Q: The target is a DUF2442 domain-containing protein from Actinomycetota: MLEVTVLRPYAQFPDETVIAYSDIREDQTVEIAIERPRDWGFDSARCLMPAYRWFDIDGFSDKDLAGFELFLRNNAPLIFEFANDPNSGWRAA

The starting binder is a nanobody, numbered sequentially along its chain: QVQLQESGGGLVQPGGSLRLSCAASGFTVGDYMMGWVRQAPGEGREWVSAISKNLGLPYYADSVKGRFTIARDNVKNTLYLLMDSLKSDDTAVYYCAREEPTGPGGRPGLAYWGQGTQVTVSS

Computed backbone of the complex, before any changes:
Amino acid sequence: MLEVTVLRPYAQFPDETVIAYSDIREDQTVEIAIERPRDWGFDSARCLMPAYRWFDIDGFSDKDLAGFELFLRNNAPLIFEFANDPNSGWRAA
Amino acid sequence: QVQLQESGGGLVQPGGSLRLSCAASGFTVGDYMMGWVRQAPGEGREWVSAISKNLGLPYYADSVKGRFTIARDNVKNTLYLLMDSLKSDDTAVYYCAREEPTGPGGRPGLAYWGQGTQVTVSS
């Protein structure tokens, strides 16, 4: 309603977890959304880069988030490249 | 206050189609995981479908995969369930529901329910 964040897929894991990123924001941050399907519904979390502040965490454990944070840190250069250039991201449907 | 109002149910022949709607008020449907649950007479509630809050990813129970489609319209603040190839086993009251987040390590459940809409599949 007041804000609409457009999220683009970055990666999909073998367990069907999806990691998505936003366009770069005025304060030079990128918002990450992570969702993993379970027997019913989804685990989810959001992360603000480059501070790696986690919020809106549902279902994921601290161990899960630590693993995702390592992934995000290892991928940060490419994630920021995609977020800075709307033409370089994954193909939209 | 959170309110959910289902509509679109009815009597249909096997093989038929229906479109259920869930008008939401008091919150924005895109901010939450939303889903459909059904209950046949004398049976427990069965999860049918869900749509994830951030990415809009669909989930379907095995019994309805390939026949049902979940969708949401954030402009109309409405959740939909498109049901095709209906079978007698699909006869139930269908409820729209919203998940209540429980935080890290929790197992969020559906916290809010509408009044339901009856779907009856019979010849």
């Amino acid at each position: 309603m007041l804000e609409v964040t457009v999220l683009r897929p970055y990666a999909q894991f073998p367990d069907e977890t999806v990691i998505a990123y936003s366009d770069i924001r005025e304060d030079q941050t990128v918002e990450i959304a992570i969702e993993r399907p379970r027997d019913w519904g989804f685990d989810s979390a959001r992360c603000l880069m480059p501070a790696y502040r986690w919020f809106d965490i549902d279902g994921f454990s601290d161990k899960d988030l630590a693993g995702f944070e390592l992934f995000l840190r290892n991928n940060a250069p490419l994630i920021f490249e995609f977020a800075n250039d709307p033409n370089s991201g994954w193909r939209a449907a | 206050q959170v309110q959910l109002q289902e509509s679109g149910g009815g009597l249909v022949q096997p093989g038929g189609s229906l479109r259920l709607s869930c008008a939401a008020s008091g919150f924005t449907v895109g901010d939450y995981m939303m889903g459909w649950v059904r209950q046949a007479p004398g049976e427990g509630r069965e999860w049918v479908s869900a749509i994830s809050k951030n990415l809009g990813l669909p989930y379907y129970a095995d019994s309805v995969k390939g026949r049902f489609t979940i969708a949401r319209d954030n402009v109309k603040n409405t959740l939909y369930l498109l049901m095709d190839s209906l079978k007698s086993d699909d006869t139930a009251v269908y409820y729209c529901a919203r998940e209540e987040p429980t935080g890290p390590g929790g197992r969020p459940g559906l916290a809010y329910w509408g009044q339901g809409t009856q779907v009856t599949v019979s010849s």

All structures and binding effects here are predicted, not measured, and may be mistaken.

Judge the binder variant with leucine 55 to tyrosine and glycine 106 to phenylalanine: does binding drop?

A: Yes, predicted binding drops sharply. In the starting design, our template, Leu55 of CDR2 nestles against the target's Leu7, Val18, Ala20 and Glu35, while Gly106 of CDR3 grazes target Gly59. The variant cannot be placed reliably. Tyrosine may be too large for that mostly hydrophobic patch, but either substitution could be responsible.

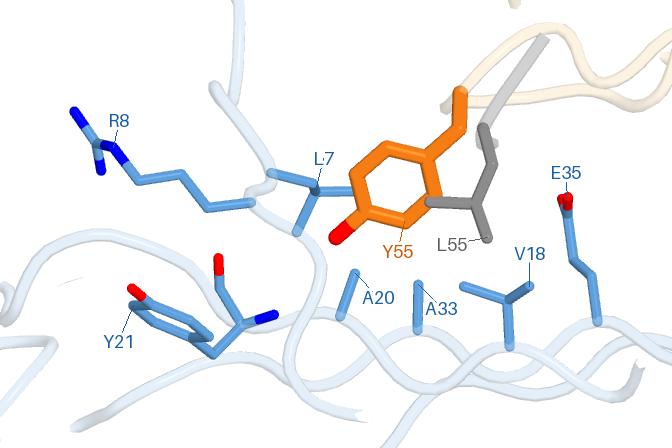
Leucine 55 to tyrosine, overlaid on the earlier pose, with the old side chain gray, the new one orange, and target residues including Leu7, Val18 and Ala20 blue. In every panel, a dashed line is a polar contact in that particular model; a bond that most other predictions lack is treated as absent in the text.

Q: What's the binding outcome of leucine 57 to glutamate with glycine 105 to tryptophan?

A: A large predicted reduction, with no dependable pose. The template's Leu57 rests on target Val18 and Phe42, and its Gly105 forms a backbone hydrogen bond with target Phe60. A charge may suit those nonpolar neighbours poorly, and tryptophan may distort the loop.

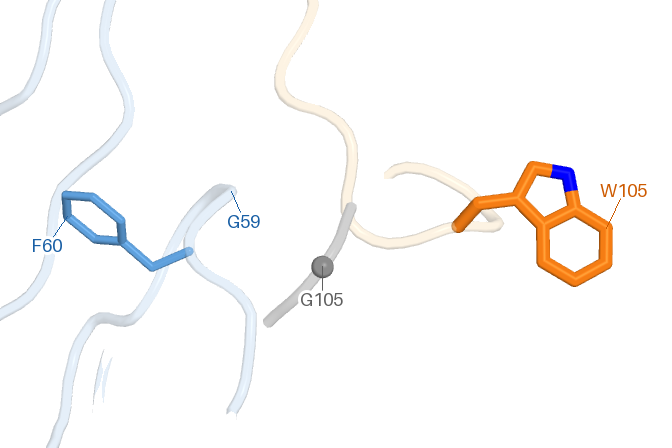
Glycine 105 to tryptophan, overlaid on the earlier pose beside target Gly59 and Phe60.

Q: Does the variant with serine 52 to methionine, tyrosine 59 to phenylalanine and glycine 105 to proline bind less or more avidly than the template?

A: Far less avidly, by prediction. All three original residues make hydrogen bonds to the target: Ser52 to Glu35, Tyr59 to the Asp39 backbone, and Gly105 to the Phe60 backbone. The variant removes two hydroxyls and constrains the loop, but without a trustworthy pose the cause stays open.

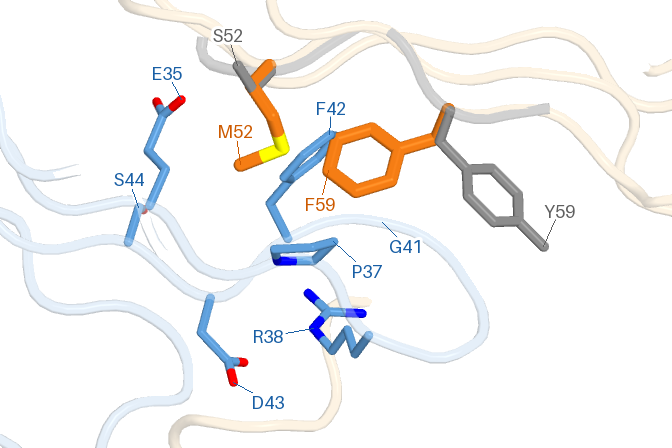
Tyrosine 59 to phenylalanine and serine 52 to methionine, overlaid on the earlier pose near target Glu35 and Phe42.

Q: Claim: glutamate 99 to tyrosine with arginine 107 to tryptophan makes a better binder. Agree or disagree?

A: Disagree; it is predicted to bind far worse, and its placement is uncertain. The binder's Glu99 forms a salt bridge with target Arg38, whereas its Arg107 has no consistent partner. Losing that charge pair is a plausible cause, though it is not isolated.

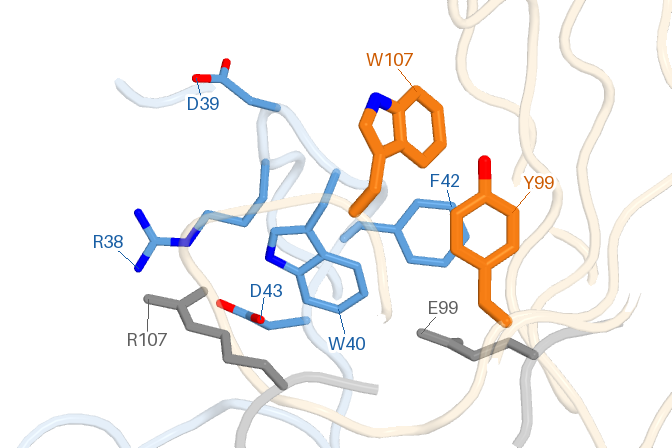
Glutamate 99 to tyrosine and arginine 107 to tryptophan, near target Arg38 and Trp40.

Q: Would you expect lysine 53 to histidine with glycine 103 to lysine to destabilise the complex?

A: Yes, severe destabilisation is expected, and no clear pose emerges. Target Asp58 forms a salt bridge with binder Lys53 and a hydrogen bond with the backbone of binder Gly103, which also bonds to target Gly59. Histidine is mostly uncharged and lysine has less backbone freedom than glycine, so both attachments may suffer.

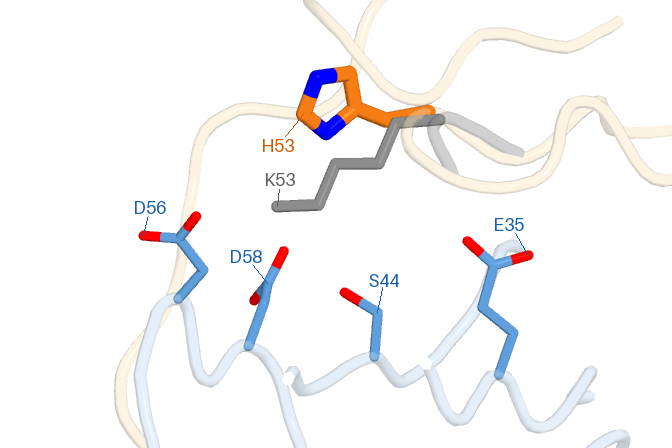
Lysine 53 to histidine, near target Asp56 and Asp58.

Q: Judge serine 52 to tyrosine alone: does binding drop?

A: Yes, predicted binding drops steeply. The binder's small Ser52 hydrogen-bonds to target Glu35 while lying against target Phe42. The variant has no reliable pose, but the likely inference is that an aromatic ring does not fit there.

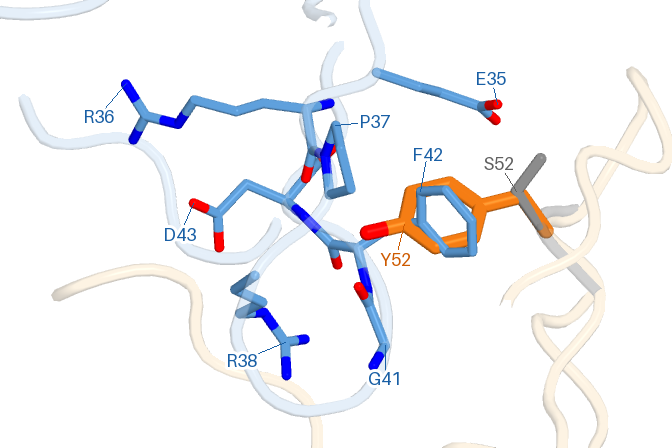
Serine 52 to tyrosine, overlaid on the earlier pose near target Glu35 and Phe42.

Q: What's the outcome of methionine 33 to asparagine with proline 108 to arginine?

A: A predicted improvement, making this the template. In CDR1, position 33 shifts from target Gly41 to Phe42. Where the binder's Pro108 leans on target Arg38, Arg108 forms a salt bridge with target Asp39 and lies against Trp40. Arginine suits an acidic, aromatic neighbourhood, though either substitution could supply the gain. The binder's Leu57, Tyr59 and Leu110 lose some packing.

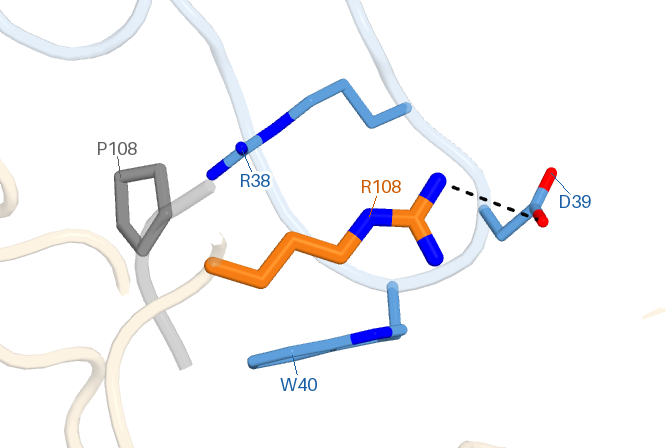
Proline 108 to arginine near target Arg38, Asp39 and Trp40, with the old binder overlaid on the new pose.

Q: With asparagine 54 to tyrosine and leucine 55 to asparagine, does it bind less or more avidly?

A: Much less avidly in the prediction, with no settled pose. The template's Asn54 hydrogen-bonds to target Glu35, and its Leu55 covers the target's Leu7, Val18, Ala20 and Ala33. Polar asparagine probably covers that patch poorly, and tyrosine may add crowding.

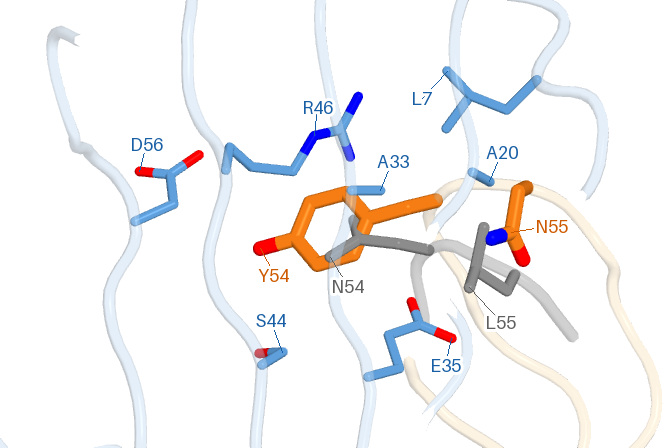
Asparagine 54 to tyrosine and leucine 55 to asparagine, near target Leu7, Ala20 and Glu35.

Q: Claim: lysine 53 to arginine improves on the template. Agree or disagree?

A: Disagree; predicted binding is worse. Lysine's salt bridge to target Asp58 gives way to hydrogen bonds with target Ser44 and the Asp56 backbone, and binder Leu55 loses contact with target Ala20. The charge is conserved, but in this template the exchange of partners seems unfavourable.

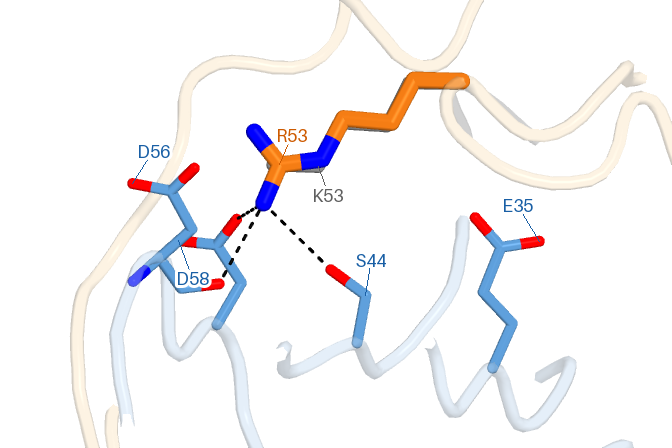
Lysine 53 to arginine, near target Ser44, Asp56 and Asp58.

Q: Would you expect alanine 50 to valine to destabilise the complex?

A: Yes, the modelled complex is less stable. The binder's Ala50 touches target Phe42, and valine reaches Trp40 as well. Binder Trp47 and Tyr59 rearrange their contacts around target Asp39 and Pro37. The added contacts do not explain the loss.

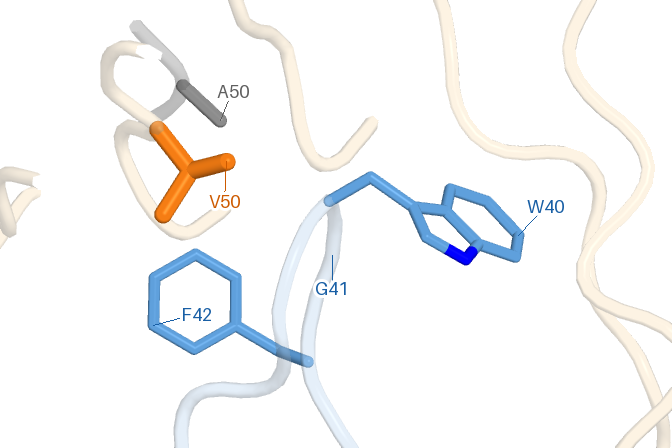
Alanine 50 to valine, beside target Trp40, Gly41 and Phe42.

Q: Judge leucine 55 to arginine with glycine 106 to leucine: does binding drop?

A: Yes, computed binding falls a long way, leaving no credible pose. Arginine brings charge to the target patch around Leu7 and Val18, and leucine adds bulk near target Gly59. Tyrosine, asparagine and arginine at binder position 55 all accompany large losses, suggesting that size and hydrophobicity both matter, though none is tested alone.

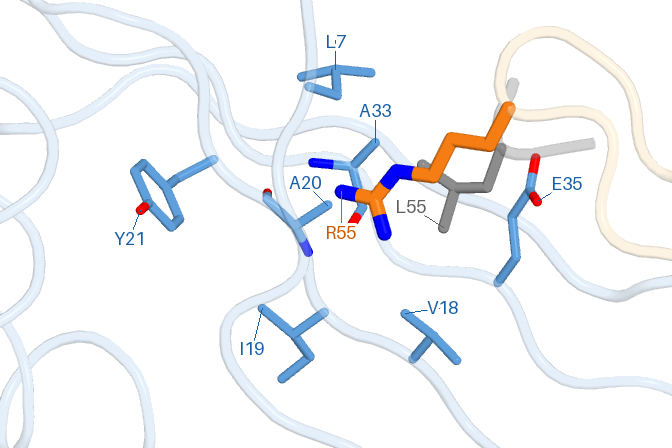
Leucine 55 to arginine, overlaid on the earlier pose near target Leu7, Val18 and Ala20.

Q: What's the binding outcome of threonine 102 to valine?

A: No meaningful predicted shift, so the template keeps threonine. Both residues bond to target Asp58 through their backbone, which suggests the hydroxyl is dispensable.

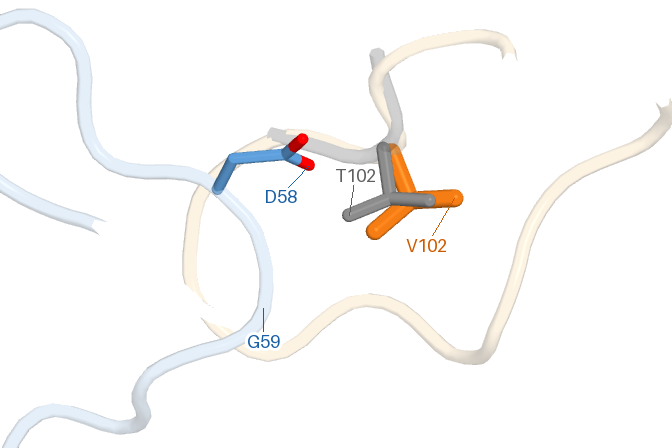
Threonine 102 to valine, beside target Asp58 and Gly59.

Q: Does the variant with serine 52 to aspartate, leucine 57 to tryptophan and glycine 109 to tyrosine bind less or more avidly?

A: It is predicted to bind far less avidly, and cannot be positioned with confidence. Aspartate may repel target Glu35, serine's hydrogen-bond partner. The new rings could also crowd the target, where leucine meets Val18 and glycine skims Trp40.

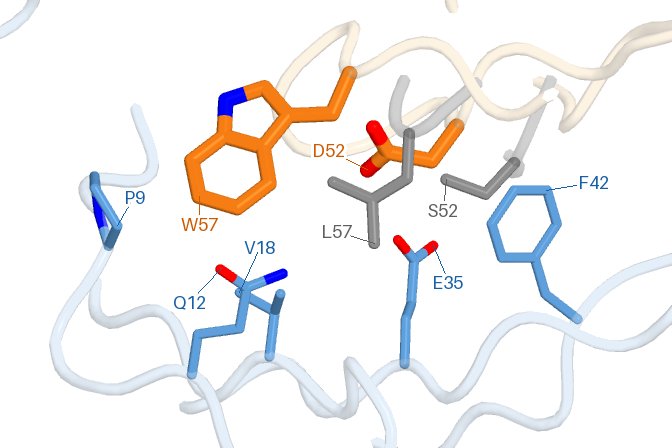
Leucine 57 to tryptophan and serine 52 to aspartate, near target Val18, Glu35 and Phe42.

Q: Claim: proline 58 to lysine makes a better binder. Agree or disagree?

A: Agree, it is predicted to bind better and becomes the template. The binder's Pro58 has no lasting target contact, and Lys58 only brushes target Phe42. However, neighbouring binder Leu57 gains packing against target Glu35, Pro37 and Phe42. The benefit may be indirect, with proline's removal letting CDR2 settle closer.

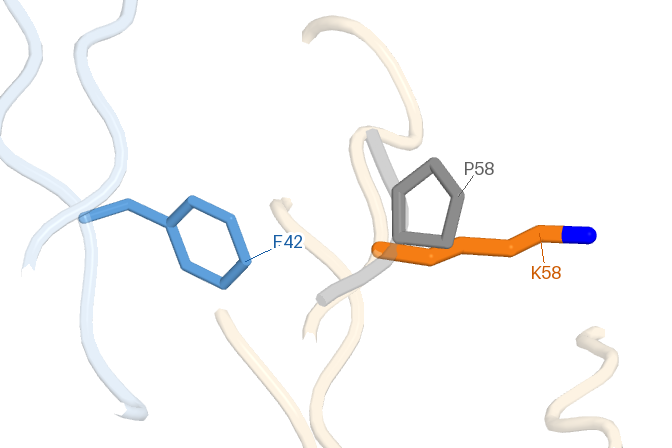
Proline 58 to lysine, near target Phe42.

Q: Would you expect glycine 106 to glutamate with arginine 108 to glycine to destabilise the complex?

A: Yes, a less stable complex is expected. The binder's Glu106 gains a backbone hydrogen bond with target Gly59, and its Arg107 now meets target Arg38. But position 108 gives up packing on target Trp40 for a faint touch on Arg38, and binder Tyr59 also loses Trp40. Uncovering that ring may outweigh the gains.

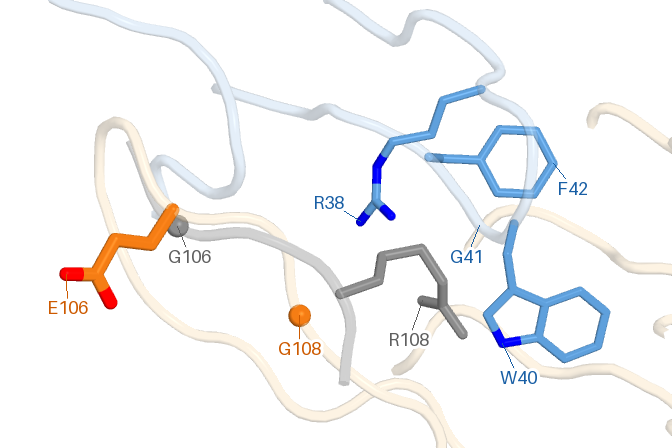
Arginine 108 to glycine and glycine 106 to glutamate, near target Arg38 and Trp40.

Q: Judge asparagine 54 to leucine, threonine 102 to valine and leucine 110 to alanine together: does binding drop?

A: No, predicted binding climbs, and all three enter the template. The binder's Leu54 loses asparagine's side-chain hydrogen bond to target Glu35 but keeps the backbone one, and extends its packing to target Ala33, Ser44 and Arg46. Binder Val102 keeps the bond to target Asp58, and Ala110 lightly touches target Trp40. Better coverage of the target's strands by leucine is plausible, but its share is not isolated.

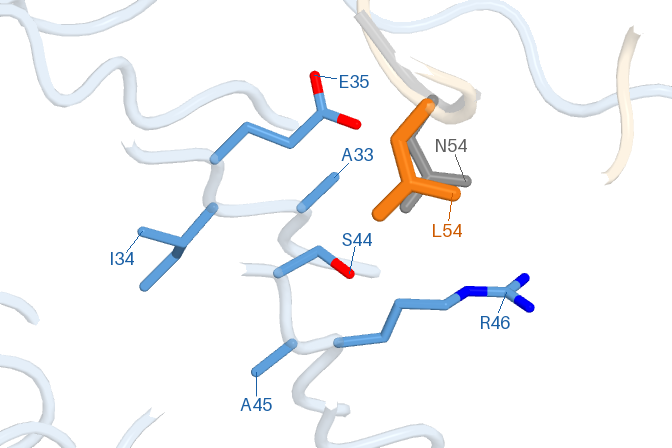
Asparagine 54 to leucine, near target Ala33, Glu35, Ser44 and Arg46.

Q: What's the outcome of lysine 53 to arginine with tyrosine 59 to asparagine?

A: A predicted improvement, and both are carried forward. The binder's Arg53 again leaves target Asp58 for Ser44 and the Asp56 backbone, but now also forms a salt bridge with Asp56. Binder Asn59, like the tyrosine, only skims target Asp39 and Phe42. CDR3 rearranges, losing a backbone bond to target Phe60 and gaining one to Arg38. Since arginine alone hurts in an earlier template, the gain may reflect its new surroundings, including binder Leu54, or the substitution at 59.

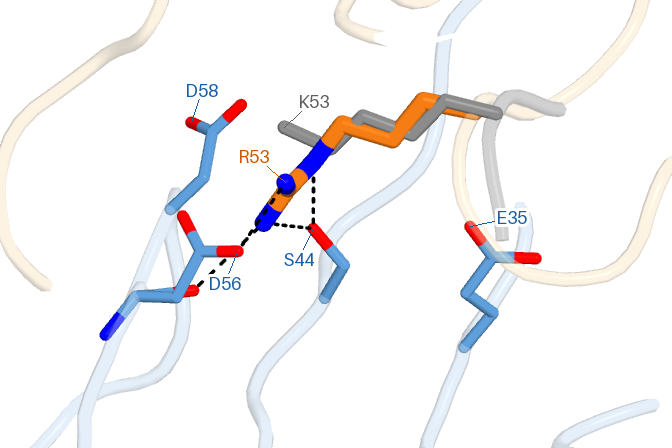
Lysine 53 to arginine, with target Glu35, Ser44, Asp56 and Asp58.

Q: Does the leucine 54 to glutamine variant bind less or more avidly than this template?

A: Less avidly, as modelled. Glutamine keeps contact with target Glu35 and Arg46 but loses Ala33 and Ser44, and binder Arg53 loses its backbone bond to Glu35. This single substitution supports the value of nonpolar packing at 54.

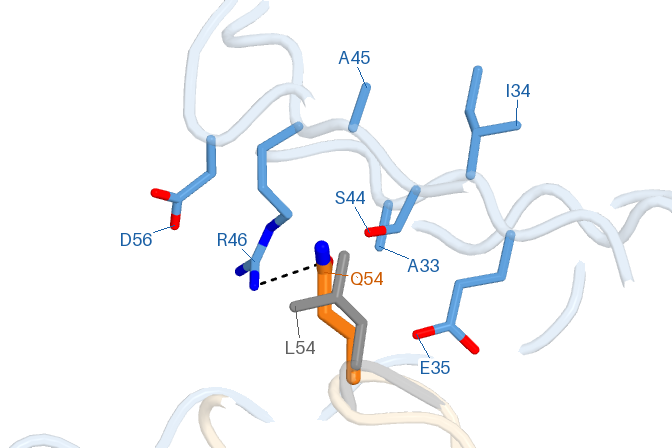
Leucine 54 to glutamine, near target Ala33, Glu35, Ser44 and Arg46.

Q: Claim: serine 52 to arginine with arginine 53 to lysine makes a better binder. Agree or disagree?

A: Disagree; predicted binding is far worse, with no convincing pose. The binder's Ser52 contacts with target Glu35 and Phe42 are at stake, as are its Arg53 bonds to target Ser44 and Asp56. Earlier templates accommodate Lys53, so bulk at 52 is the likelier cause.

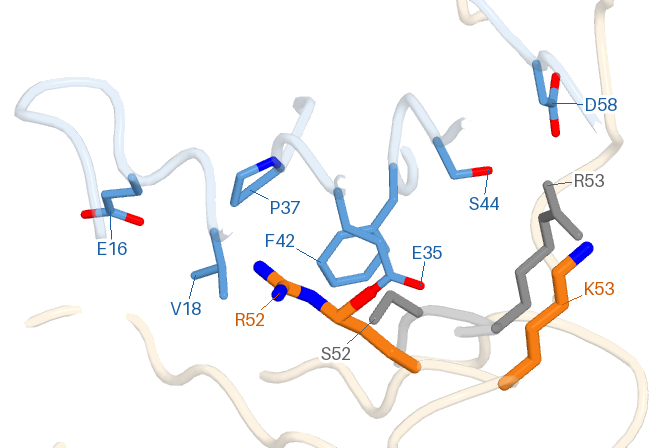
Serine 52 to arginine and arginine 53 to lysine, near target Glu35, Phe42 and Asp58.

Q: Which design is best overall?

A: The template that gains Arg53 and Asn59, also carrying Asn33, Leu54, Lys58, Val102, Arg108 and Ala110. It has a confidently modelled interface and is predicted to bind far better than the start: QVQLQESGGGLVQPGGSLRLSCAASGFTVGDYNMGWVRQAPGEGREWVSAISRLLGLKNYADSVKGRFTIARDNVKNTLYLLMDSLKSDDTAVYYCAREEPVGPGGRRGAAYWGQGTQVTVSS

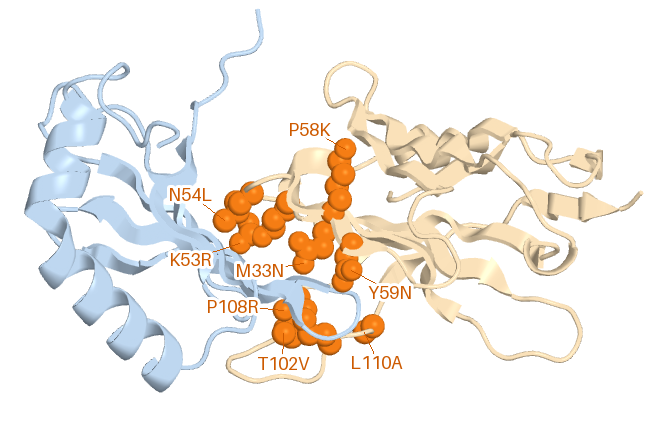
The whole final complex, with the target pale blue, the binder pale orange, and side chains that differ from the start as orange spheres.

Q: What does this target want from a binder?

A: The predictions favour a CDR2 that grips target Glu35 with hydrogen bonds and covers the surrounding strands with nonpolar side chains. That means a small serine at binder position 52 and leucines at 54, 55 and 57, with the most direct evidence at 52 and 54. Position 53 suits a positive side chain that can pair with target Asp56 or Asp58. Alanine is preferred to valine at 50, and lysine to proline at 58.

They also favour a glycine-rich CDR3 whose backbone bonds to target Asp58 and Gly59, with threonine or valine at 102. Binder Asn33 and Arg108 help as a pair: in the final model both contact target Phe42, and the arginine forms salt bridges with target Asp43 and Asp58, despite lying near the like-charged Arg38.

The predictions argue against bulk at binder position 52 and, less certainly because those substitutions come in groups, against charged or aromatic replacements for Leu55 and Leu57, removing Glu99, or putting large side chains on the CDR3 glycines.